# Designing a minibinder against an AMP-binding enzyme C-terminal domain

A protein surface that mixes strands, helices and loops poses a chemical problem: a partner must cover its nonpolar side chains while compensating any polar groups that it removes from water. The target here, an AMP-binding enzyme C-terminal domain-containing protein from Pseudomonadota, presented such a surface to a 64-residue minibinder.

Target sequence: MSLFEEGGYINRLPARRSLAVLIEHNAIAQCAVIGVNDERMGEVGCAYIVRIPDQTIDDAELISWCRTRMANYKVPRYVRFIDQMPVNASNKIIKAQLSDHFSAQMDVV

Starting binder sequence: PSYEEQARAVYRRLARENPALFASFPGVRLRIIEDANGRMRVIVFLIDKDGDPDVAFKVPLRPQ

All structures and outcomes were computed, so the rankings reflect predicted interfaces and not measured affinities.

Initially, the binder's third strand paired with the target's backbone, Ala56 bonding to target Cys31 and Lys58 to target Ala29. Binder Ile43 and Phe45 lay against target Ile23, binder Leu21 and Phe25 met target Ile94, and the binder's first helix covered target Leu3 and Phe4. Each step made substitutions in the best binder so far, the current lead, and was compared with it. Substitutions were carried forward only where stated.

## The binder's helices and neighboring segments

Step 1, Ala20Glu in the second helix, ranked lower than the starting design. Alanine had only grazed target Asn88, and the variant could not be placed reliably, leaving the cause unclear.

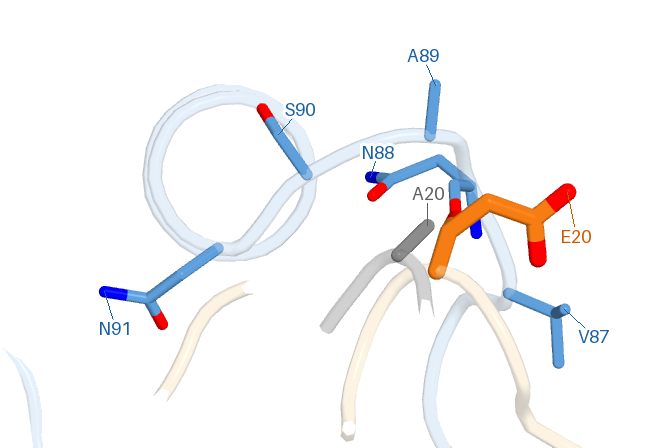
Ala20Glu near target Val87 to Asn91, with the old side chain gray, the new one orange and target residues blue. Only one of the repeated predictions is pictured each time, with dashes for its possible hydrogen bonds; a bond that most other predictions lack is treated as absent in the text.

Step 2 introduced Ala7Phe in the first helix, and the ranking was essentially unchanged. Alanine had rested on target Phe4, whereas the larger ring found no stable partner. Elsewhere, the backbone of binder Asp50 gained a hydrogen bond to target Arg12. Alanine was retained.

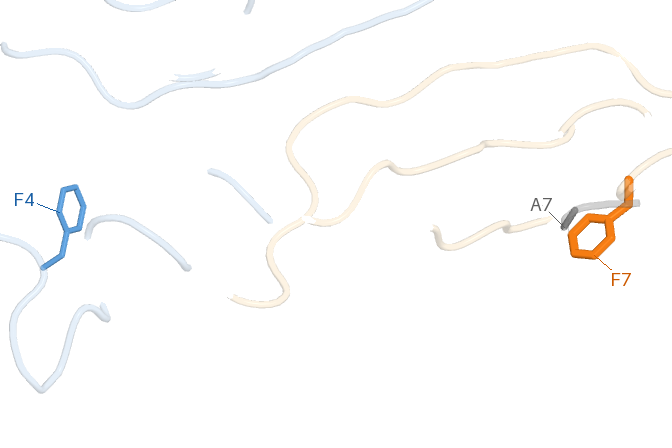
Ala7Phe beside target Phe4.

In step 3, Asn18Ile in a loop and Arg29Asn in the first strand together lowered the predicted affinity. Isoleucine packed against target Val87, which asparagine had merely brushed, but position 29 lost its faint contact with target Glu5 and the binder shifted. The two effects could not be separated.

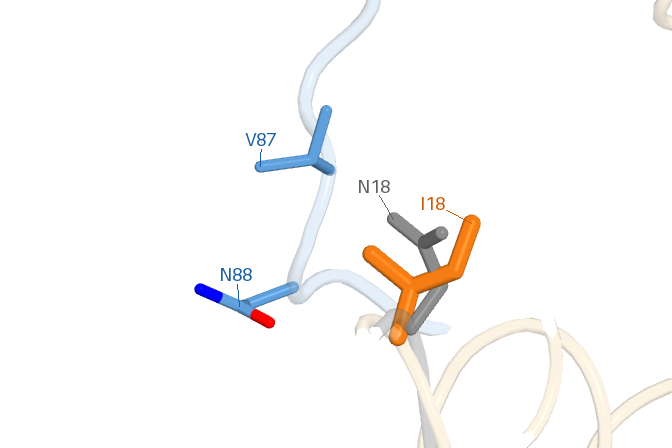
Asn18Ile near target Val87 and Asn88, with the old binder superimposed on the new pose.

## The strand pairing and its flanks

Step 4, Asp54Gly in the third strand, ranked higher and became the current lead. Aspartate had formed a salt bridge with target Lys95; glycine instead made a backbone hydrogen bond with target Val33. Glycine's flexibility may have let the strand pairing extend. That apparently outweighed further losses, as binder Asp48 also left target Lys95, and binder Leu21 and Phe25 left target Ile94.

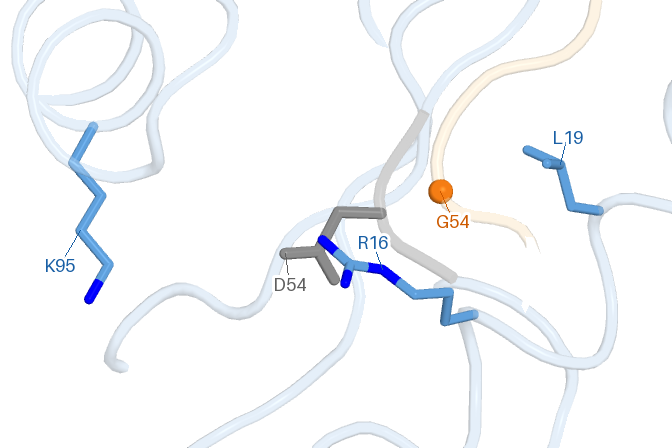
Asp54Gly with target Arg16, Leu19 and Lys95.

Step 5 combined Met40Pro in the second strand with Gly54Pro, and the variant was far less likely to bind, by the model. No reliable pose emerged. Met40 had lacked a stable target contact, while Gly54 had bonded to target Val33. Proline has no amide hydrogen and restricts the backbone, so either substitution could have disrupted a strand.

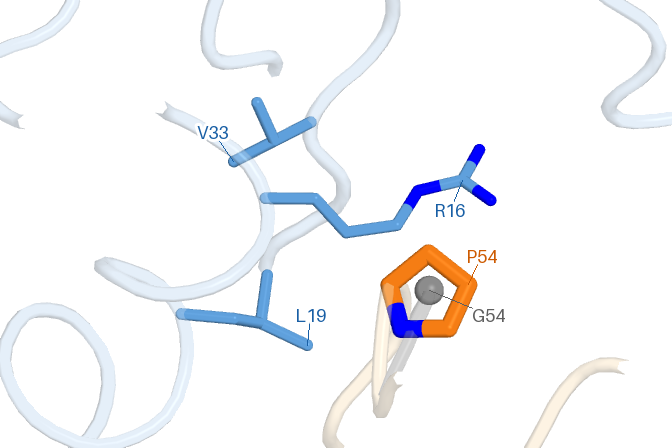
Gly54Pro near target Arg16, Leu19 and Val33, with the variant superimposed on the earlier pose.

With Leu21His in the second helix, step 6 ranked far lower. Leucine had lightly touched target Met85 and Val87; histidine settled on target Ile94, and binder Gly54 lost its bond to target Val33. A polar ring was probably a poor match for this nonpolar patch.

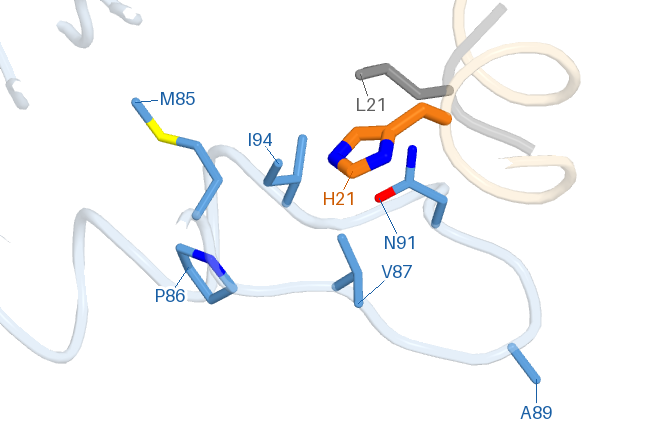
Leu21His among target residues including Met85, Val87 and Ile94.

Step 7 made Phe57Val and Lys58Arg in the third strand, and predicted affinity fell sharply. Phe57 had lain against target Gln30, while Lys58 had donated hydrogen bonds to the backbone of target Ile23, His25 and Ile28, around the end of a helix. The variant had no dependable pose. Arginine's flat guanidinium may not fit where a compact ammonium group did, although losing the aromatic ring could equally have been responsible.

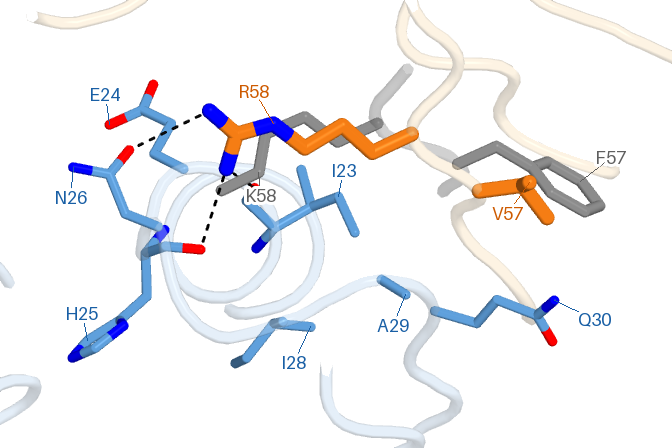
Lys58Arg and Phe57Val with target residues including Ile23, His25, Ile28 and Gln30.

Step 8, Phe45Glu in the second strand, ranked lower. The ring had covered target Ala20 and Ile23, whereas glutamate scarcely reached target Ala20 and the binder moved. In this background, nothing appeared to replace the lost nonpolar contact.

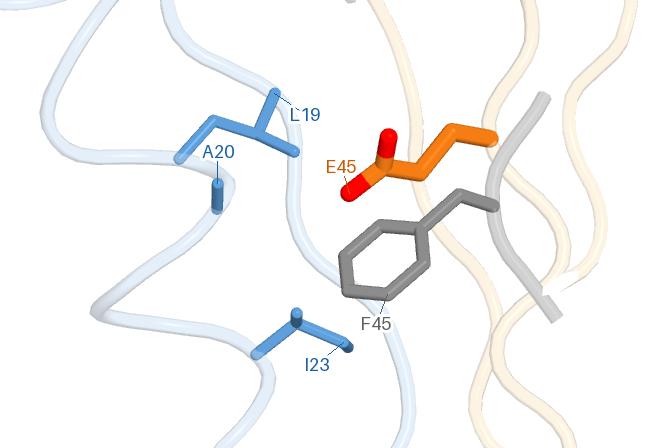
Phe45Glu opposite target Leu19, Ala20 and Ile23.

Step 9 paired Ala20Glu with Val55Leu, raising the predicted affinity, and both were carried forward. In the third strand, valine had skimmed target Leu19, Cys31 and Ala32; the longer leucine packed against the last of these. Position 20 exchanged target Val87 for Ala89. The pose shifted, bringing binder Asn18 onto target Val87 and binder Leu21 onto target Val87 and Ile94, while binder Gly54 and Ala56 lost target Val33 and Leu19, respectively. Since Ala20Glu alone had ranked lower in an earlier background and Val55Leu was never isolated, the gain belonged to the pair.

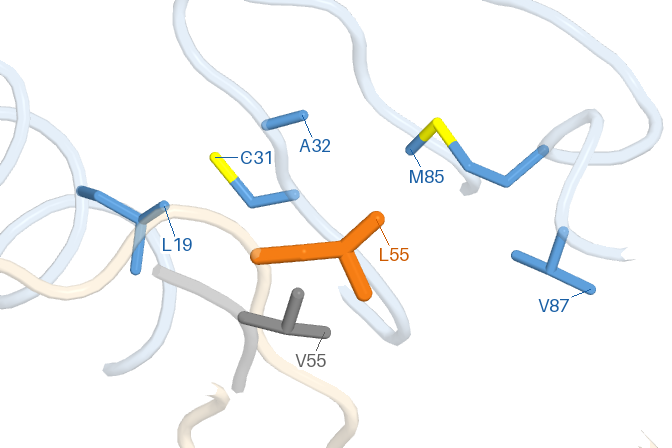
Val55Leu with target Leu19, Cys31, Ala32, Met85 and Val87.

## The second helix and the target loop

Step 10, Ser24Asp in the second helix, ranked far lower. Serine had sat against target Ser90 and hydrogen-bonded to the backbone of target Asn91. Aspartate only grazed target Ile93, and the displaced binder lost packing on target Val87 and Leu19. A charged group was probably hard to accommodate so near the loop.

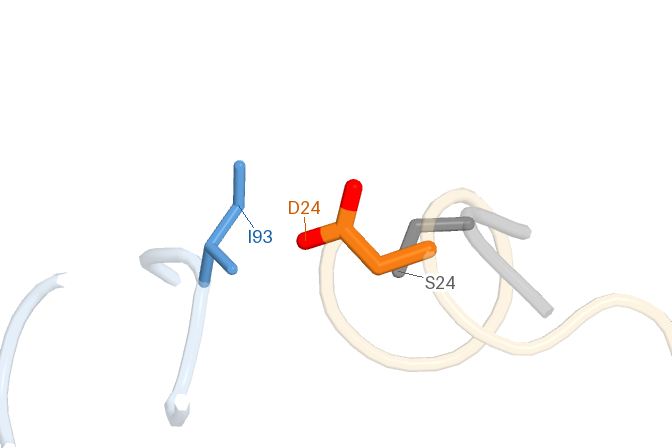
Ser24Asp near target Ile93, with the old binder superimposed on the new pose.

Ser24Ala, in step 11, also gave a much lower predicted affinity. Alanine fitted against target Ala89 and Ser90 and made a backbone bond with target Asn91, but binder Asn18, Glu20 and Phe57 lost their contacts with the loop. Together, the two substitutions suggested that serine's hydroxyl mattered and small size was insufficient.

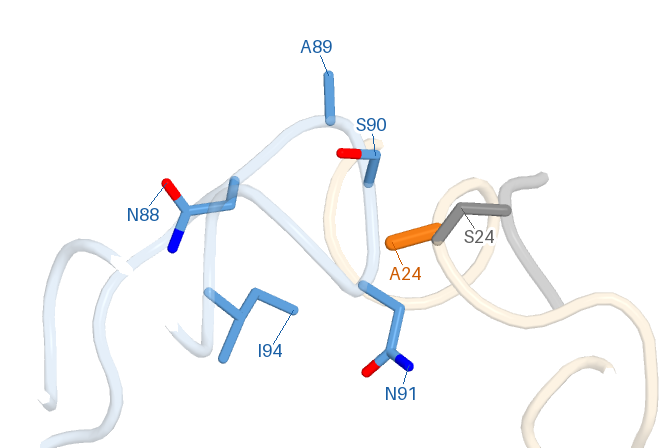
Ser24Ala with target Asn88 to Asn91 and Ile94.

In step 12, Leu21Ala left the design far less likely to bind, by the model. Leucine had spanned target Val87 and Ile94, its backbone bonded to target Ala89. Alanine hardly reached target Val87, which binder Asn18 and Phe57 also released. Taken with the histidine result, this pointed to a need for aliphatic bulk.

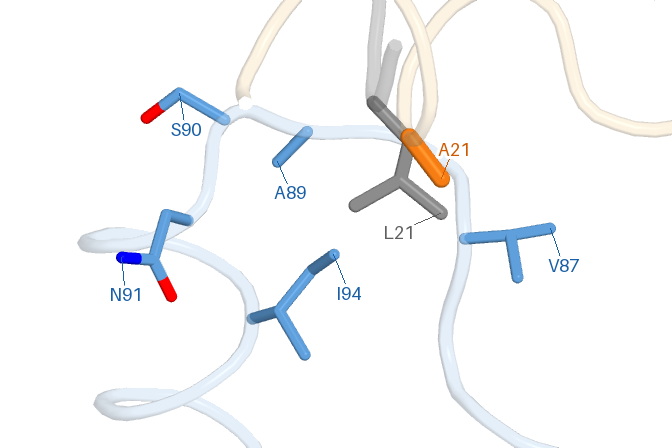
Leu21Ala among target residues including Val87, Ala89 and Ile94.

## The target helix and the interface rim

Step 13, Ile43Leu in the second strand, ranked lower. Both isomers packed against target Ile23, so the local contact did not explain the difference. Altered branching may have acted at a distance: binder Asn18, Glu20 and Leu21 lost packing on the target loop, although binder Phe25 and Ala56 gained contacts.

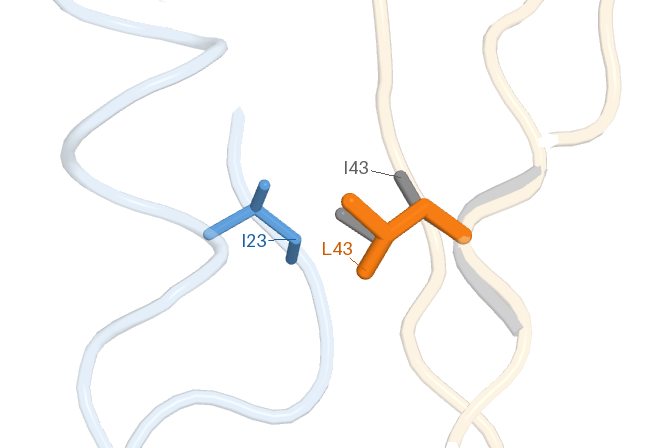
Ile43Leu at target Ile23, with the old binder superimposed on the new pose.

Step 14 introduced two loop substitutions, Ala36Gln and Asp52Gln, and predicted affinity was far lower. Both original residues had made only glancing contacts. Gln36 now hydrogen-bonded to target Asn26 and Gln52 leaned on target Arg16, but the binder shifted and lost packing on target Val87 and Ala89. The peripheral gains seemingly came at the expense of that loop.

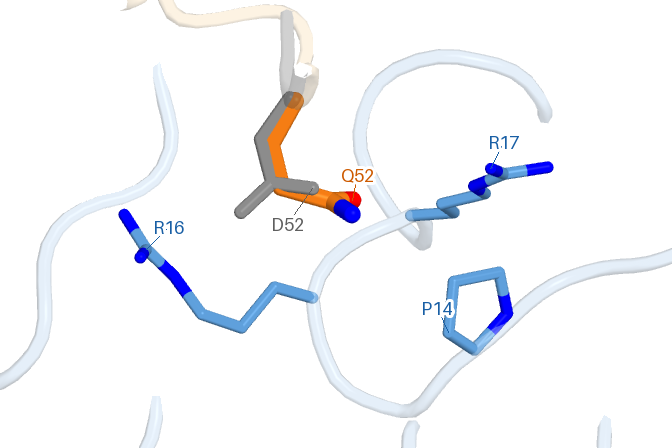
Asp52Gln near target Pro14, Arg16 and Arg17, with the old binder superimposed on the new pose.

Step 15, Ala36Leu, likewise ranked far lower. Leucine brushed target Asn26 just as alanine had, so the contacts offered no explanation. This binder loop may prefer a small residue.

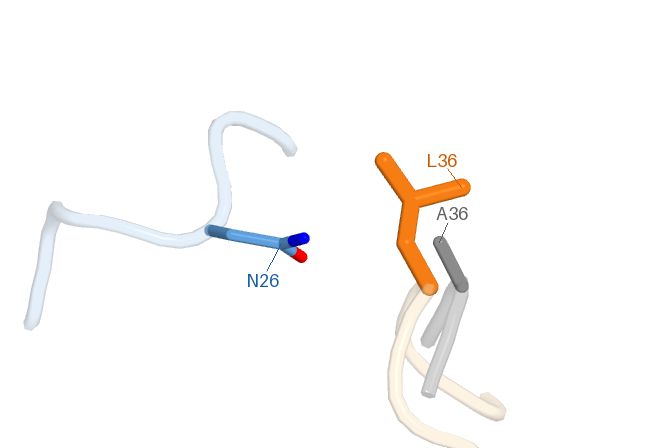
Ala36Leu beside target Asn26.

Phe25Trp, in the loop after the second helix, lowered the predicted affinity in step 16. Either ring rested on target Asn91, but binder Glu20 lost target Ala89. The larger indole added no partner and may have nudged the adjoining helix.

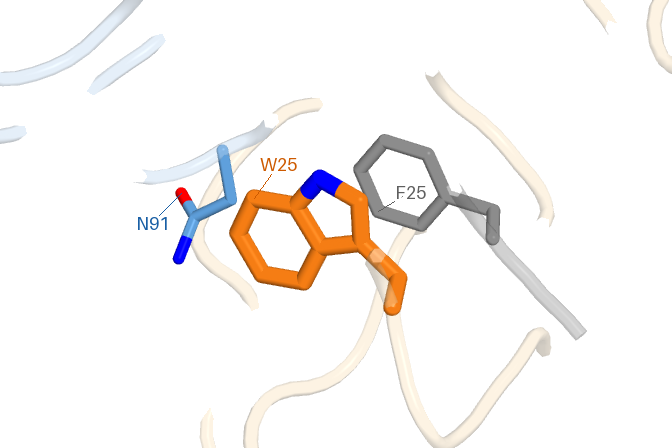
Phe25Trp beside target Asn91.

Step 17 repeated Phe45Glu, which now ranked higher and entered the current lead. Phenylalanine had covered target Leu19, Ala20 and Ile23, while glutamate only skirted the latter two. However, binder Arg31 gained a hydrogen bond to the backbone of target Ala20, and the backbone of binder Ala36 gained one to target Asn26. Glutamate may have made room for the arginine or helped orient it. The background differed from that of step 8 only by Ala20Glu and Val55Leu, whose accompanying contacts perhaps made the ring dispensable.

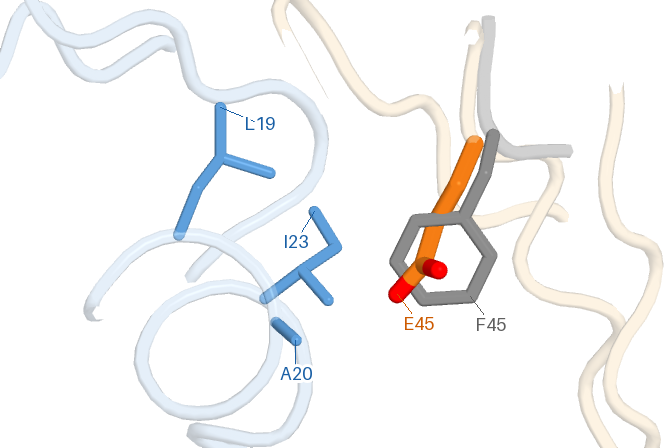
Phe45Glu with target Leu19, Ala20 and Ile23.

By the model, Glu20His in step 18 made binding less likely. Glutamate had packed against target Ala89, whereas histidine lightly touched target Asn88 and Ser90. Binder Asn18 and Phe57 lost target Val87, and binder Ala36 lost its hydrogen bond. In this pose, the flexible glutamate probably followed the loop better than a ring could.

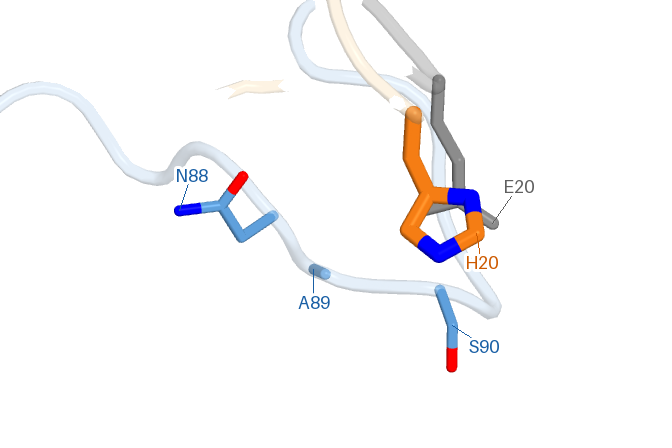
Glu20His with target Asn88, Ala89 and Ser90.

Step 19, Lys49Glu in a binder loop, left the ranking about the same and was not adopted. Neither side chain engaged the target consistently, which plausibly explained why reversing the charge mattered little.

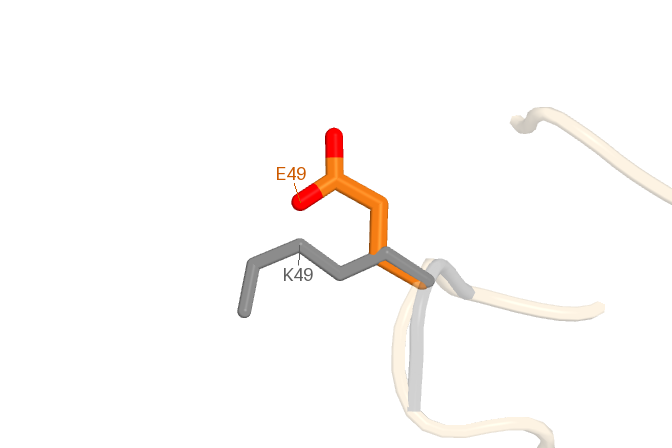
Lys49Glu, with the old binder superimposed on the new pose and no target residue close enough to draw.

## The assembled interface

The best design came from step 17 and carried Ala20Glu, Phe45Glu, Asp54Gly and Val55Leu. It ranked far higher than the starting binder, and its interface was predicted with confidence.

Final binder sequence: PSYEEQARAVYRRLARENPELFASFPGVRLRIIEDANGRMRVIVELIDKDGDPGLAFKVPLRPQ

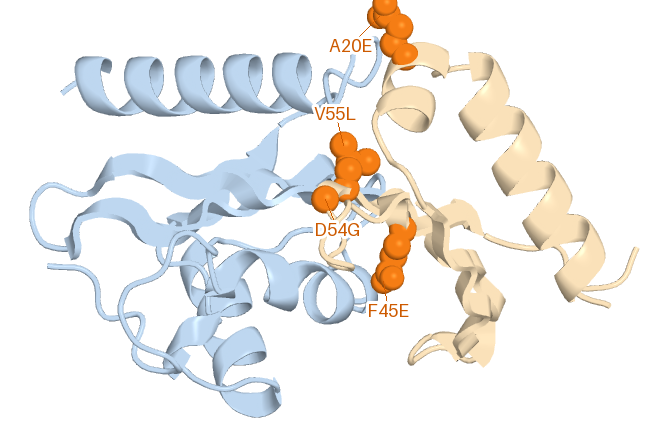
The final complex, with the target pale blue, the binder pale orange and side chains that differ from the start as orange spheres.

The predictions favored a binder whose third strand paired with target Ala29 and Cys31, with glycine at position 54, leucine at 55, and Phe57 and Lys58 preserved, the lysine bonding to backbone at the end of the target helix. Beside that helix they favored branched Ile43 on target Ile23, flanked by salt bridges from binder Arg31 to target Glu24 and from binder Asp52 to target Arg17. Glu45 helped only once Glu20 and Leu55 were present.

Along target Val87 to Ile94, the predictions favored the binder's aliphatic Leu21 and hydroxyl-bearing Ser24, supported by Glu20 and Phe25. They disfavored the paired strand prolines, a small or polar residue at 21, alanine or aspartate at 24, and added bulk at 25 or 36. Above all, they favored holding the strand pairing and the target loop together: variants that gave up packing on target Val87 or Ala89 without replacing it repeatedly ranked lower, even when they gained contacts elsewhere.